Target, a DUF4873 domain-containing protein from Actinomycetes: MSAPTTPDTPNTTPVVHEPGESYDGPALVGGVEVRVRLRGHFQPIDGLFHWWGRVAADDSLDDGRSGSVVTLRTAYGEAPARLSDRDPWGRFRVSGTGRPPF

Starting antibody Fv: VH: QVQLVESGGGVVRPGRSLRLSCAASGFTFSKFGMNWVRQAPGKGLEWVAYISHNGIFKYYRDSVKGRFTISRDDSKNTLYLQMNSLRTEDTAVYYCARLPQYFTSFRPYSSYDSVWGLGTTVTVSS VL: DIVMTQSPLSLSVTPGEPASISCRSSQSLGSSSYSNDLDWYLQKPGHSPQLLIYLVSKRYSGVPDRFSGSGSGTEYTLKISRVEAEDVGVYYCMQRVITSRTFGQGTKLEIK

This is the structural model for those sequences.
Amino acid sequence: MSAPTTPDTPNTTPVVHEPGESYDGPALVGGVEVRVRLRGHFQPIDGLFHWWGRVAADDSLDDGRSGSVVTLRTAYGEAPARLSDRDPWGRFRVSGTGRPPF
Amino acid sequence: QVQLVESGGGVVRPGRSLRLSCAASGFTFSKFGMNWVRQAPGKGLEWVAYISHNGIFKYYRDSVKGRFTISRDDSKNTLYLQMNSLRTEDTAVYYCARLPQYFTSFRPYSSYDSVWGLGTTVTVSS
Amino acid sequence: DIVMTQSPLSLSVTPGEPASISCRSSQSLGSSSYSNDLDWYLQKPGHSPQLLIYLVSKRYSGVPDRFSGSGSGTEYTLKISRVEAEDVGVYYCMQRVITSRTFGQGTKLEIK
């Protein structure tokens, strides 16, 4: 959420987006606007946040290849994302580490 | 030639409906998100609505939410705007527009182009 | 919900002189992880708008190099190094974060 402040009201702590444990909604995956469903968690052993999920099938992604690193962008941020495991319906798995794009 | 042609404008009374159409040609319509932008007489540009290339994501300016519906028919290369409960402040020239989109080298083709129609006029008056 | 505020709203320039138009957003258009999605358009009298600058600073094909854009965060600027007669019209900035698009209110440029 790009939570805006309310410009004409006196009350407001700005709404700060905190990285979530999950996200379901629109994203730009390599510039293609598709629905993604993402999850993540912090791994204490390596000290990194790990996130992963699925990218809805889209004809504009059909020429993508497994192993590609693309930018995944939501309203909350963007991050490098690795595409993998494209299923027969054209849906990629996606993953990354560090600050998530959600 | 890349072209967008709007139609369906007219003069209507407040509270009525109109449906605008935009015929696209010269590019692969199904690859691009599309916009409606309006301009009231003597005023600036005002974005109205957006629909993603796949038709799944639709966004609206706040003043038209619940009254306007954007849609597309990729088999006809046509963008639509259904305008219900029209108000006098909706009076404007309505442009169909393909605006720049974020795009990476993952798919090597440019999406940093801008294509506008000539617009269609909507007048809402009693 | 992101408001784009342009200044000045009107500008009268002697041919050959520079011009500068600013655009301020009500919230940052980029973070350390975001691209700055801000474009500039020119609408010449009697015409549909045309793209000049995309991604803050990149000139669209066919746009003369006297046009330049810069900025980040909440402050953006379009500069014309030497104004020519064909530059007359109304200039708009536009933001395009994923779920919204907003034009500035426009800056009318005229020749003295």
């Amino acid at each position: 959420m790009s939570a805006p402040t309310t410009p004409d009201t006196p009350n407001t702590t700005p709404v700060v987006h905190e990285p979530g444990e999950s996200y379901d909604g629109p994203a730009l995956v390599g510039g293609v606007e598709v629905r993604v469903r993402l999850r993540g968690h912090f791994q204490p052993i390596d000290g990194l946040f790990h996130w992963w999920g699925r990218v809805a099938a889209d004809d504009s992604l059909d020429d993508g290849r497994s192993g590609s690193v693309v930018t995944l962008r939501t309203a909350y941020g963007e991050a490098p994302a690795r595409l993998s495991d494209r299923d027969p319906w054209g849906r990629f798995r996606v993953s990354g580490t560090g600050r998530p794009p959600f | 030639q890349v072209q967008l042609v709007e139609s369906g404008g007219g003069v209507v009374r407040p509270g009525r409906s109109l449906r605008l159409s935009c015929a696209a040609s010269g590019f692969t319509f199904s690859k691009f998100g599309m916009n409606w932008v309006r301009q009231a007489p003597g005023k600036g540009l005002e974005w109205v609505a957006y629909i993603s290339h796949n038709g799944i994501f639709k966004y609206y300016r706040d003043s038209v939410k619940g009254r306007f519906t954007i849609s597309r028919d990729d088999s006809k290369n046509t963008l639509y705007l259904q305008m219900n409960s029209l108000r006098t402040e909706d009076t404007a020239v309505y442009y169909c527009a393909r605006l720049p989109q974020y795009f990476t080298s993952f798919r090597p083709y440019s999406s940093y182009d801008s294509v506008w129609g000539l617009g269609t006029t909507v007048t809402v008056s009693s | 919900d992101i408001v784009m505020t342009q200044s000045p709203l009107s500008l009268s320039v002697t041919p050959g002189e520079p011009a500068s138009i600013s655009c301020r957003s009500s919230q940052s258009l980029g973070s350390s992880s975001y691209s700055n999605d801000l474009d500039w358009y020119l609408q010449k009298p009697g015409h549909s708008p045309q793209l000049l600058i995309y991604l803050v600073s990149k000139r669209y094909s066919g746009v003369p190099d006297r046009f330049s854009g810069s900025g980040s965060g909440t402050e953006y600027t379009l500069k014309i190094s030497r104004v020519e007669a064909e530059d007359v019209g109304v200039y708009y900035c536009m933001q395009r974060v994923i779920t919204s698009r907003t034009f500035g209110q426009g800056t009318k440029l005229e020749i003295k």

The site combined strand residues of the target (including Pro26, Leu28, Glu33, Val70, Arg73 and Thr74) with loop residues such as Gly30, Gly31 and Asp58, and a short helix at Asp59 to Leu61. In the starting design, CDR-H2 faced target Glu33 and Asp58, CDR-H3 covered a largely nonpolar surface around target Gly30, and the light chain lay against target Arg73 and its neighbours. Numbering is sequential along each chain and follows no antibody scheme. All structures and binding outcomes were computed, so they are plausible estimates rather than measurements.

## Trial 1: heavy-chain Tyr102

Tryptophan was tried in place of heavy-chain Tyr102, a CDR-H3 residue resting on target Leu28 and Gly31. Predicted binding was reduced, and the starting sequence remained the working design. The indole met target Leu28 and Arg73, but the antibody shifted and heavy-chain Phe106 left target Leu61, Gly64 and Leu83. In this background, accommodating the larger ring seemingly cost packing further along the loop.

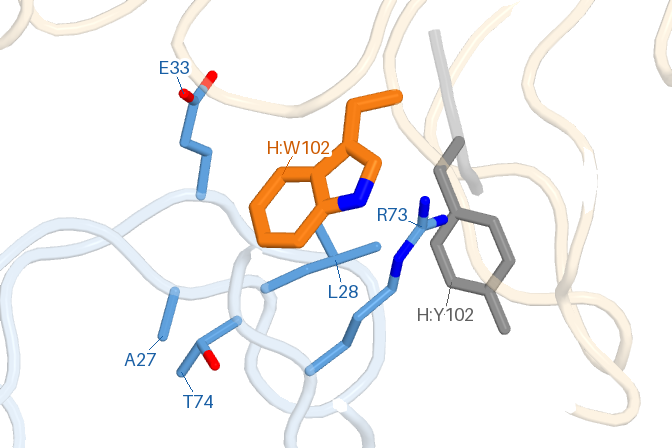
Tryptophan (orange) in place of heavy-chain Tyr102 (gray), with target residues including Leu28, Glu33 and Arg73 in blue. In every panel, a dashed line is a polar contact in that particular model; the text goes by what most predictions agree on, which may be fewer bonds.

## Trial 2: heavy-chain Phe106

Asparagine was put in place of heavy-chain Phe106 in CDR-H3, whose ring lay against target Gly30, Leu61, Gly64, Val70 and Leu83. The replacement was predicted to be deleterious and was dropped. Asparagine found no stable contact, the pose moved, and heavy-chain Thr104 lost its hydrogen bond to the target Gly30 backbone. The side chain was probably too short to reach this patch.

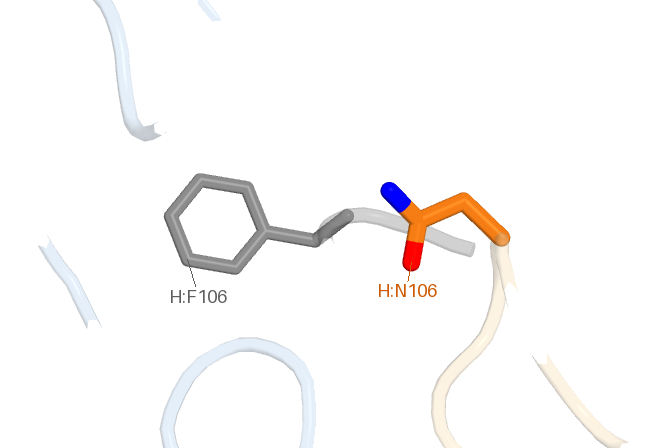
Asparagine in place of heavy-chain Phe106.

## Trial 3: heavy-chain Ser52

This trial set lysine in place of heavy-chain Ser52, a CDR-H2 residue that only grazed target Glu33. A large predicted loss followed, and serine stayed. The complex could not be modelled reliably, so no contacts explain the result. Possibly a long side chain lacked room here, despite a charge complementary to the nearby glutamate.

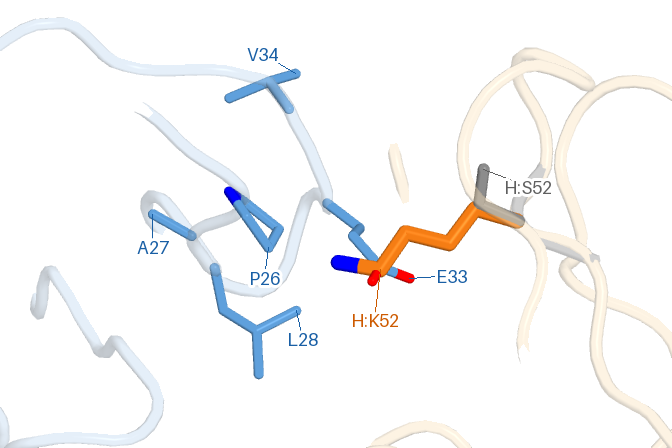
Lysine in place of heavy-chain Ser52, with target Pro26, Leu28, Glu33 and Val34.

## Trial 4: heavy-chain Phe106

Glutamine was tried in place of heavy-chain Phe106, the ring covering the patch around target Leu61 and Val70. Predicted binding was essentially unchanged, and the working design kept phenylalanine. Glutamine made only glancing contact with target Gly30, Arg65 and Val70. One methylene longer than asparagine, it may have reached just far enough to support the loop, which suggests that an aromatic ring was not essential.

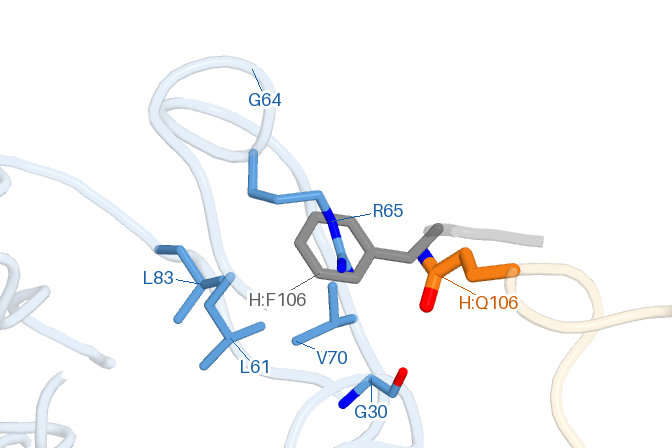
Glutamine in place of heavy-chain Phe106, with target Gly30, Leu61, Arg65 and Val70.

## Trial 5: light-chain Leu29

Arginine was introduced in place of light-chain Leu29, a CDR-L1 residue with no consistent target contact. Predicted affinity increased, and the variant became the working design. Arginine had no steady partner on the target either. However, the backbone of light-chain Ser33 gained a hydrogen bond to target Arg73, while light-chain Ile98 stopped packing against that residue. The benefit was probably indirect, perhaps arising from a different set of the loop.

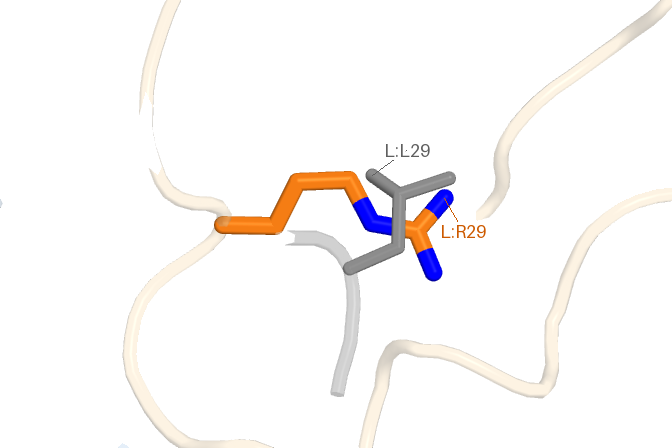
Arginine in place of light-chain Leu29.

## Trial 6: heavy-chain His53

Arginine was tested in place of heavy-chain His53 in CDR-H2, which lay against target Glu33 and Asp58 and hydrogen-bonded to the latter. It was predicted to be very harmful and was not retained. Arginine formed a salt bridge with target Asp58 and a hydrogen bond to target Ser60, but the histidine's packing disappeared, as did the bond from heavy-chain Asn54 to the target Glu33 backbone. The charge pair apparently could not compensate for a looser fit.

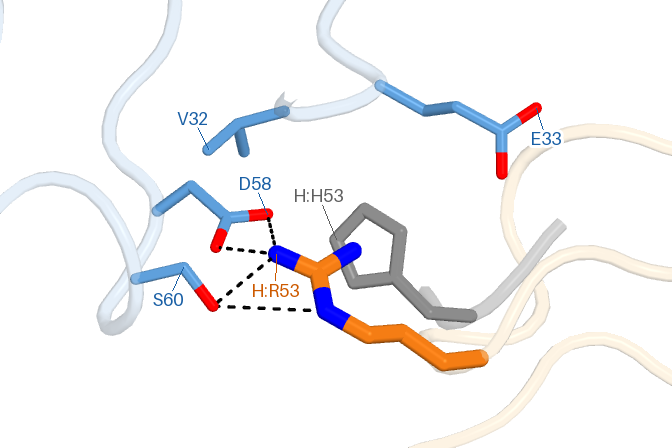
Arginine in place of heavy-chain His53, with target Glu33, Asp58 and Ser60.

## Trial 7: light-chain Tyr34

Asparagine was put in place of light-chain Tyr34 in CDR-L1, which at this stage contacted target Arg73, Thr74 and Ala75 and hydrogen-bonded to the Thr74 backbone. The replacement was predicted to be neutral, and tyrosine was kept. Asparagine hydrogen-bonded to target Arg73, which may have offset the contacts given up with the ring.

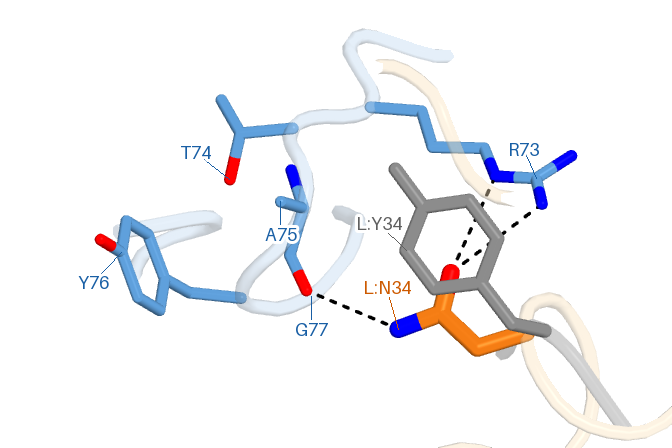
Asparagine in place of light-chain Tyr34, with target Arg73 to Gly77.

## Trial 8: heavy-chain Tyr102

Tryptophan was again tried in place of heavy-chain Tyr102, which now rested on target Leu28 and Arg73. This time predicted binding was improved, and the replacement was carried forward. The indole packed against target Leu28, without the shift or the losses at heavy-chain Phe106 seen in trial 1. The two backgrounds differed only at light-chain position 29, so the arginine there may have let the interface accept a broader ring over the target leucine.

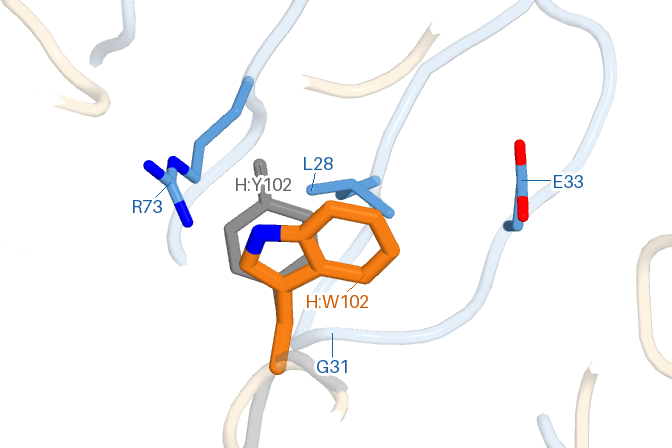
Tryptophan in place of heavy-chain Tyr102, with target Leu28, Gly31, Glu33 and Arg73.

## Trial 9: heavy-chain His53

Lysine was tested in place of heavy-chain His53, which still engaged target Glu33 and Asp58. Predicted affinity decreased, so histidine remained. Like arginine, lysine paired with target Asp58 and hydrogen-bonded to target Ser60. Heavy-chain Asn54 lost its bonds to target Glu33 and Asp58, and light-chain Ser33 came away from target Gly77. A long cation again seemed to disturb its neighbour's hydrogen bonding.

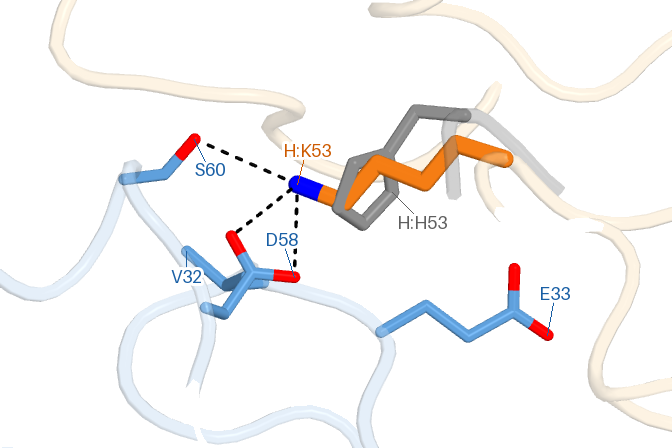
Lysine in place of heavy-chain His53, with target Glu33, Asp58 and Ser60.

## Trial 10: heavy-chain Ser105

Glutamate was introduced in place of heavy-chain Ser105 in CDR-H3, which shared a backbone-to-backbone hydrogen bond with target Gly30. There was no clear predicted gain or loss, and the working design stood. Glutamate preserved that bond, packed against target Gly30 and Val70, and hydrogen-bonded to the backbone and side chain of target Thr71, while light-chain Ser33 lost contact with target Gly77. The cost of stripping water from a carboxylate may have cancelled the added interactions.

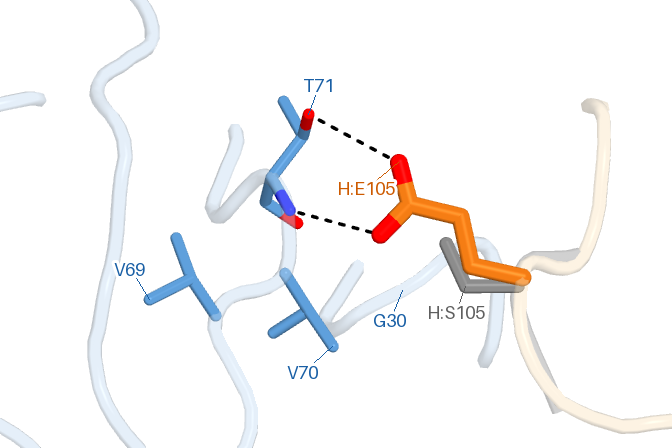
Glutamate in place of heavy-chain Ser105, with target Gly30, Val70 and Thr71.

## Trial 11: heavy-chain His53

This trial set tyrosine in place of heavy-chain His53, the ring seated against target Glu33 and Asp58. Predicted binding was sharply reduced, and the variant was discarded. No dependable pose emerged, leaving its contacts unknown. Since arginine and lysine also fared worse, the space may suit histidine's compact polar ring better than a longer side chain.

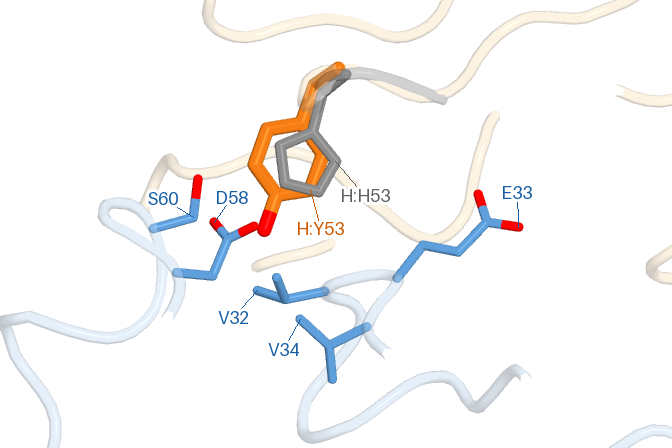
Tyrosine in place of heavy-chain His53, with target Val32, Glu33, Asp58 and Ser60.

## Trial 12: light-chain Ile98

Leucine was tried in place of light-chain Ile98 in CDR-L3, then in contact with target Pro26, Ala27, Leu28 and Ala75. The replacement was predicted to be beneficial and joined the working design. Leucine exchanged target Ala27 for Thr74 and kept the other partners, although light-chain Tyr34 and Ser33 lost their packing against target Thr74 and Gly77, respectively. Moving the branch one carbon outward probably matched this mostly nonpolar surface better.

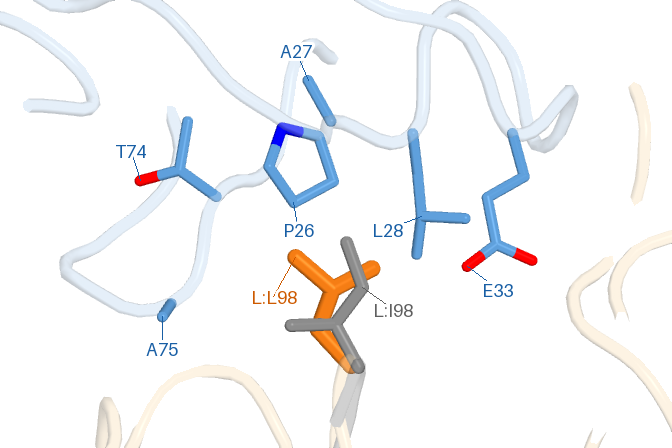
Leucine in place of light-chain Ile98, with target Pro26, Leu28, Thr74 and Ala75.

## Trial 13: light-chain Arg29

Isoleucine was put in place of light-chain Arg29, which lightly brushed target Val15 and Ala75. Predicted affinity decreased greatly, and arginine was retained. Isoleucine made no lasting target contact, and the antibody moved. Light-chain Ser33 and Tyr34 lost their respective hydrogen bonds to target Arg73 and Thr74, and light-chain Leu98 left target Pro26. With leucine and isoleucine both behind arginine, an aliphatic residue here may position CDR-L1 less favorably.

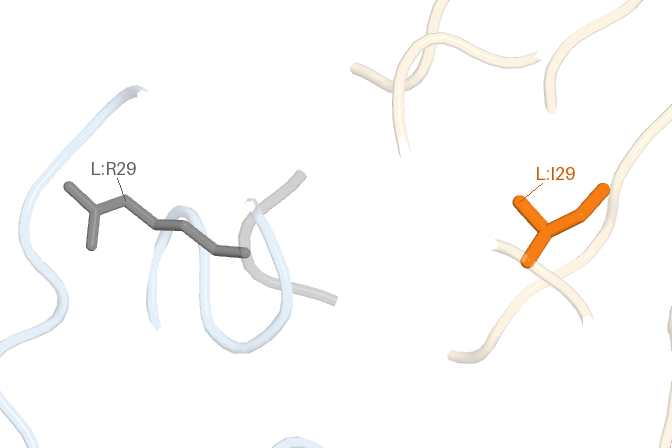
Isoleucine in place of light-chain Arg29.

## Trial 14: light-chain Leu98

Histidine was tested in place of light-chain Leu98, which sat against target Pro26, Leu28, Thr74 and Ala75. This was predicted to be strongly deleterious, and leucine stayed. The pose changed, and histidine kept all of those partners except target Leu28. A flat, polar ring presumably fitted this patch less well than a branched hydrocarbon.

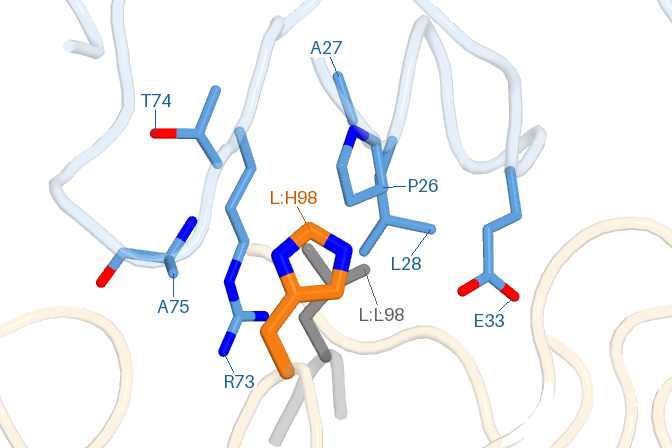
Histidine in place of light-chain Leu98, with target Pro26, Leu28, Thr74 and Ala75.

## Trial 15: heavy-chain Tyr59

Arginine was introduced in place of heavy-chain Tyr59, a CDR-H2 residue by then in marginal contact with target Pro26 and Glu33. The result was a predicted loss, and the working design kept tyrosine. Arginine formed no stable target contact, even with Glu33 nearby. Such faint contacts do little to explain the outcome.

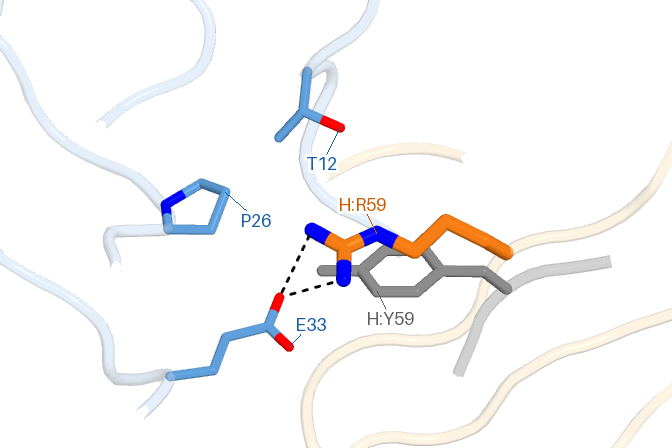
Arginine in place of heavy-chain Tyr59, with target Thr12, Pro26 and Glu33.

## Final design

The best design was that of trial 12: VH: QVQLVESGGGVVRPGRSLRLSCAASGFTFSKFGMNWVRQAPGKGLEWVAYISHNGIFKYYRDSVKGRFTISRDDSKNTLYLQMNSLRTEDTAVYYCARLPQWFTSFRPYSSYDSVWGLGTTVTVSS VL: DIVMTQSPLSLSVTPGEPASISCRSSQSRGSSSYSNDLDWYLQKPGHSPQLLIYLVSKRYSGVPDRFSGSGSGTEYTLKISRVEAEDVGVYYCMQRVLTSRTFGQGTKLEIK

It carried arginine in place of light-chain Leu29, tryptophan in place of heavy-chain Tyr102 and leucine in place of light-chain Ile98. Predicted binding was greatly improved over the start, and the interface was modelled with confidence.

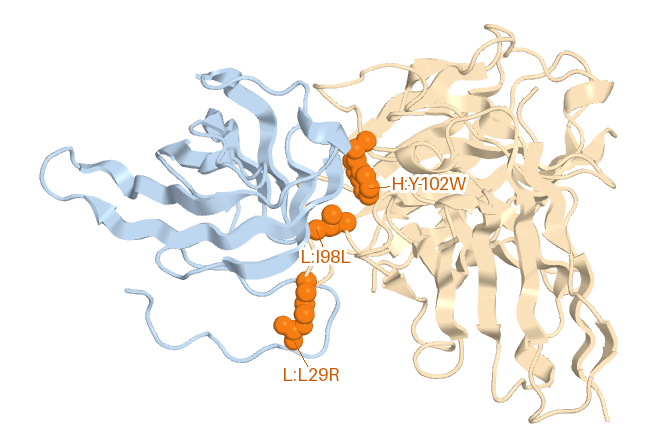
The final complex, with the target in pale blue, the antibody in pale orange and the replaced side chains as orange spheres.

## What the predictions favored

Around target Glu33 and Asp58, the modelled interface relied on hydrogen bonds from heavy-chain Tyr50, His53 and Asn54, with heavy-chain Phe57 packed alongside. The predictions favored a small serine at heavy-chain 52 and histidine at 53. Despite the acidic surface, they argued against every lysine or arginine tried in CDR-H2, and against tyrosine at heavy-chain 53.

Around target Leu28, they favored hydrophobic side chains: leucine over isoleucine or histidine at light-chain 98, and tryptophan at heavy-chain 102 once light-chain Arg29 was present. Heavy-chain Thr104 and Ser105 held the target Gly30 backbone, while heavy-chain 106 appeared to need reach, accepting phenylalanine or glutamine but not asparagine.

At target Arg73 and Thr74, light-chain Asp37 supplied a salt bridge, and light-chain Ser33 and Tyr34 supplied hydrogen bonds. Behind these contacts, the predictions favored keeping arginine at light-chain 29 and avoiding leucine or isoleucine, even though that position hardly met the target.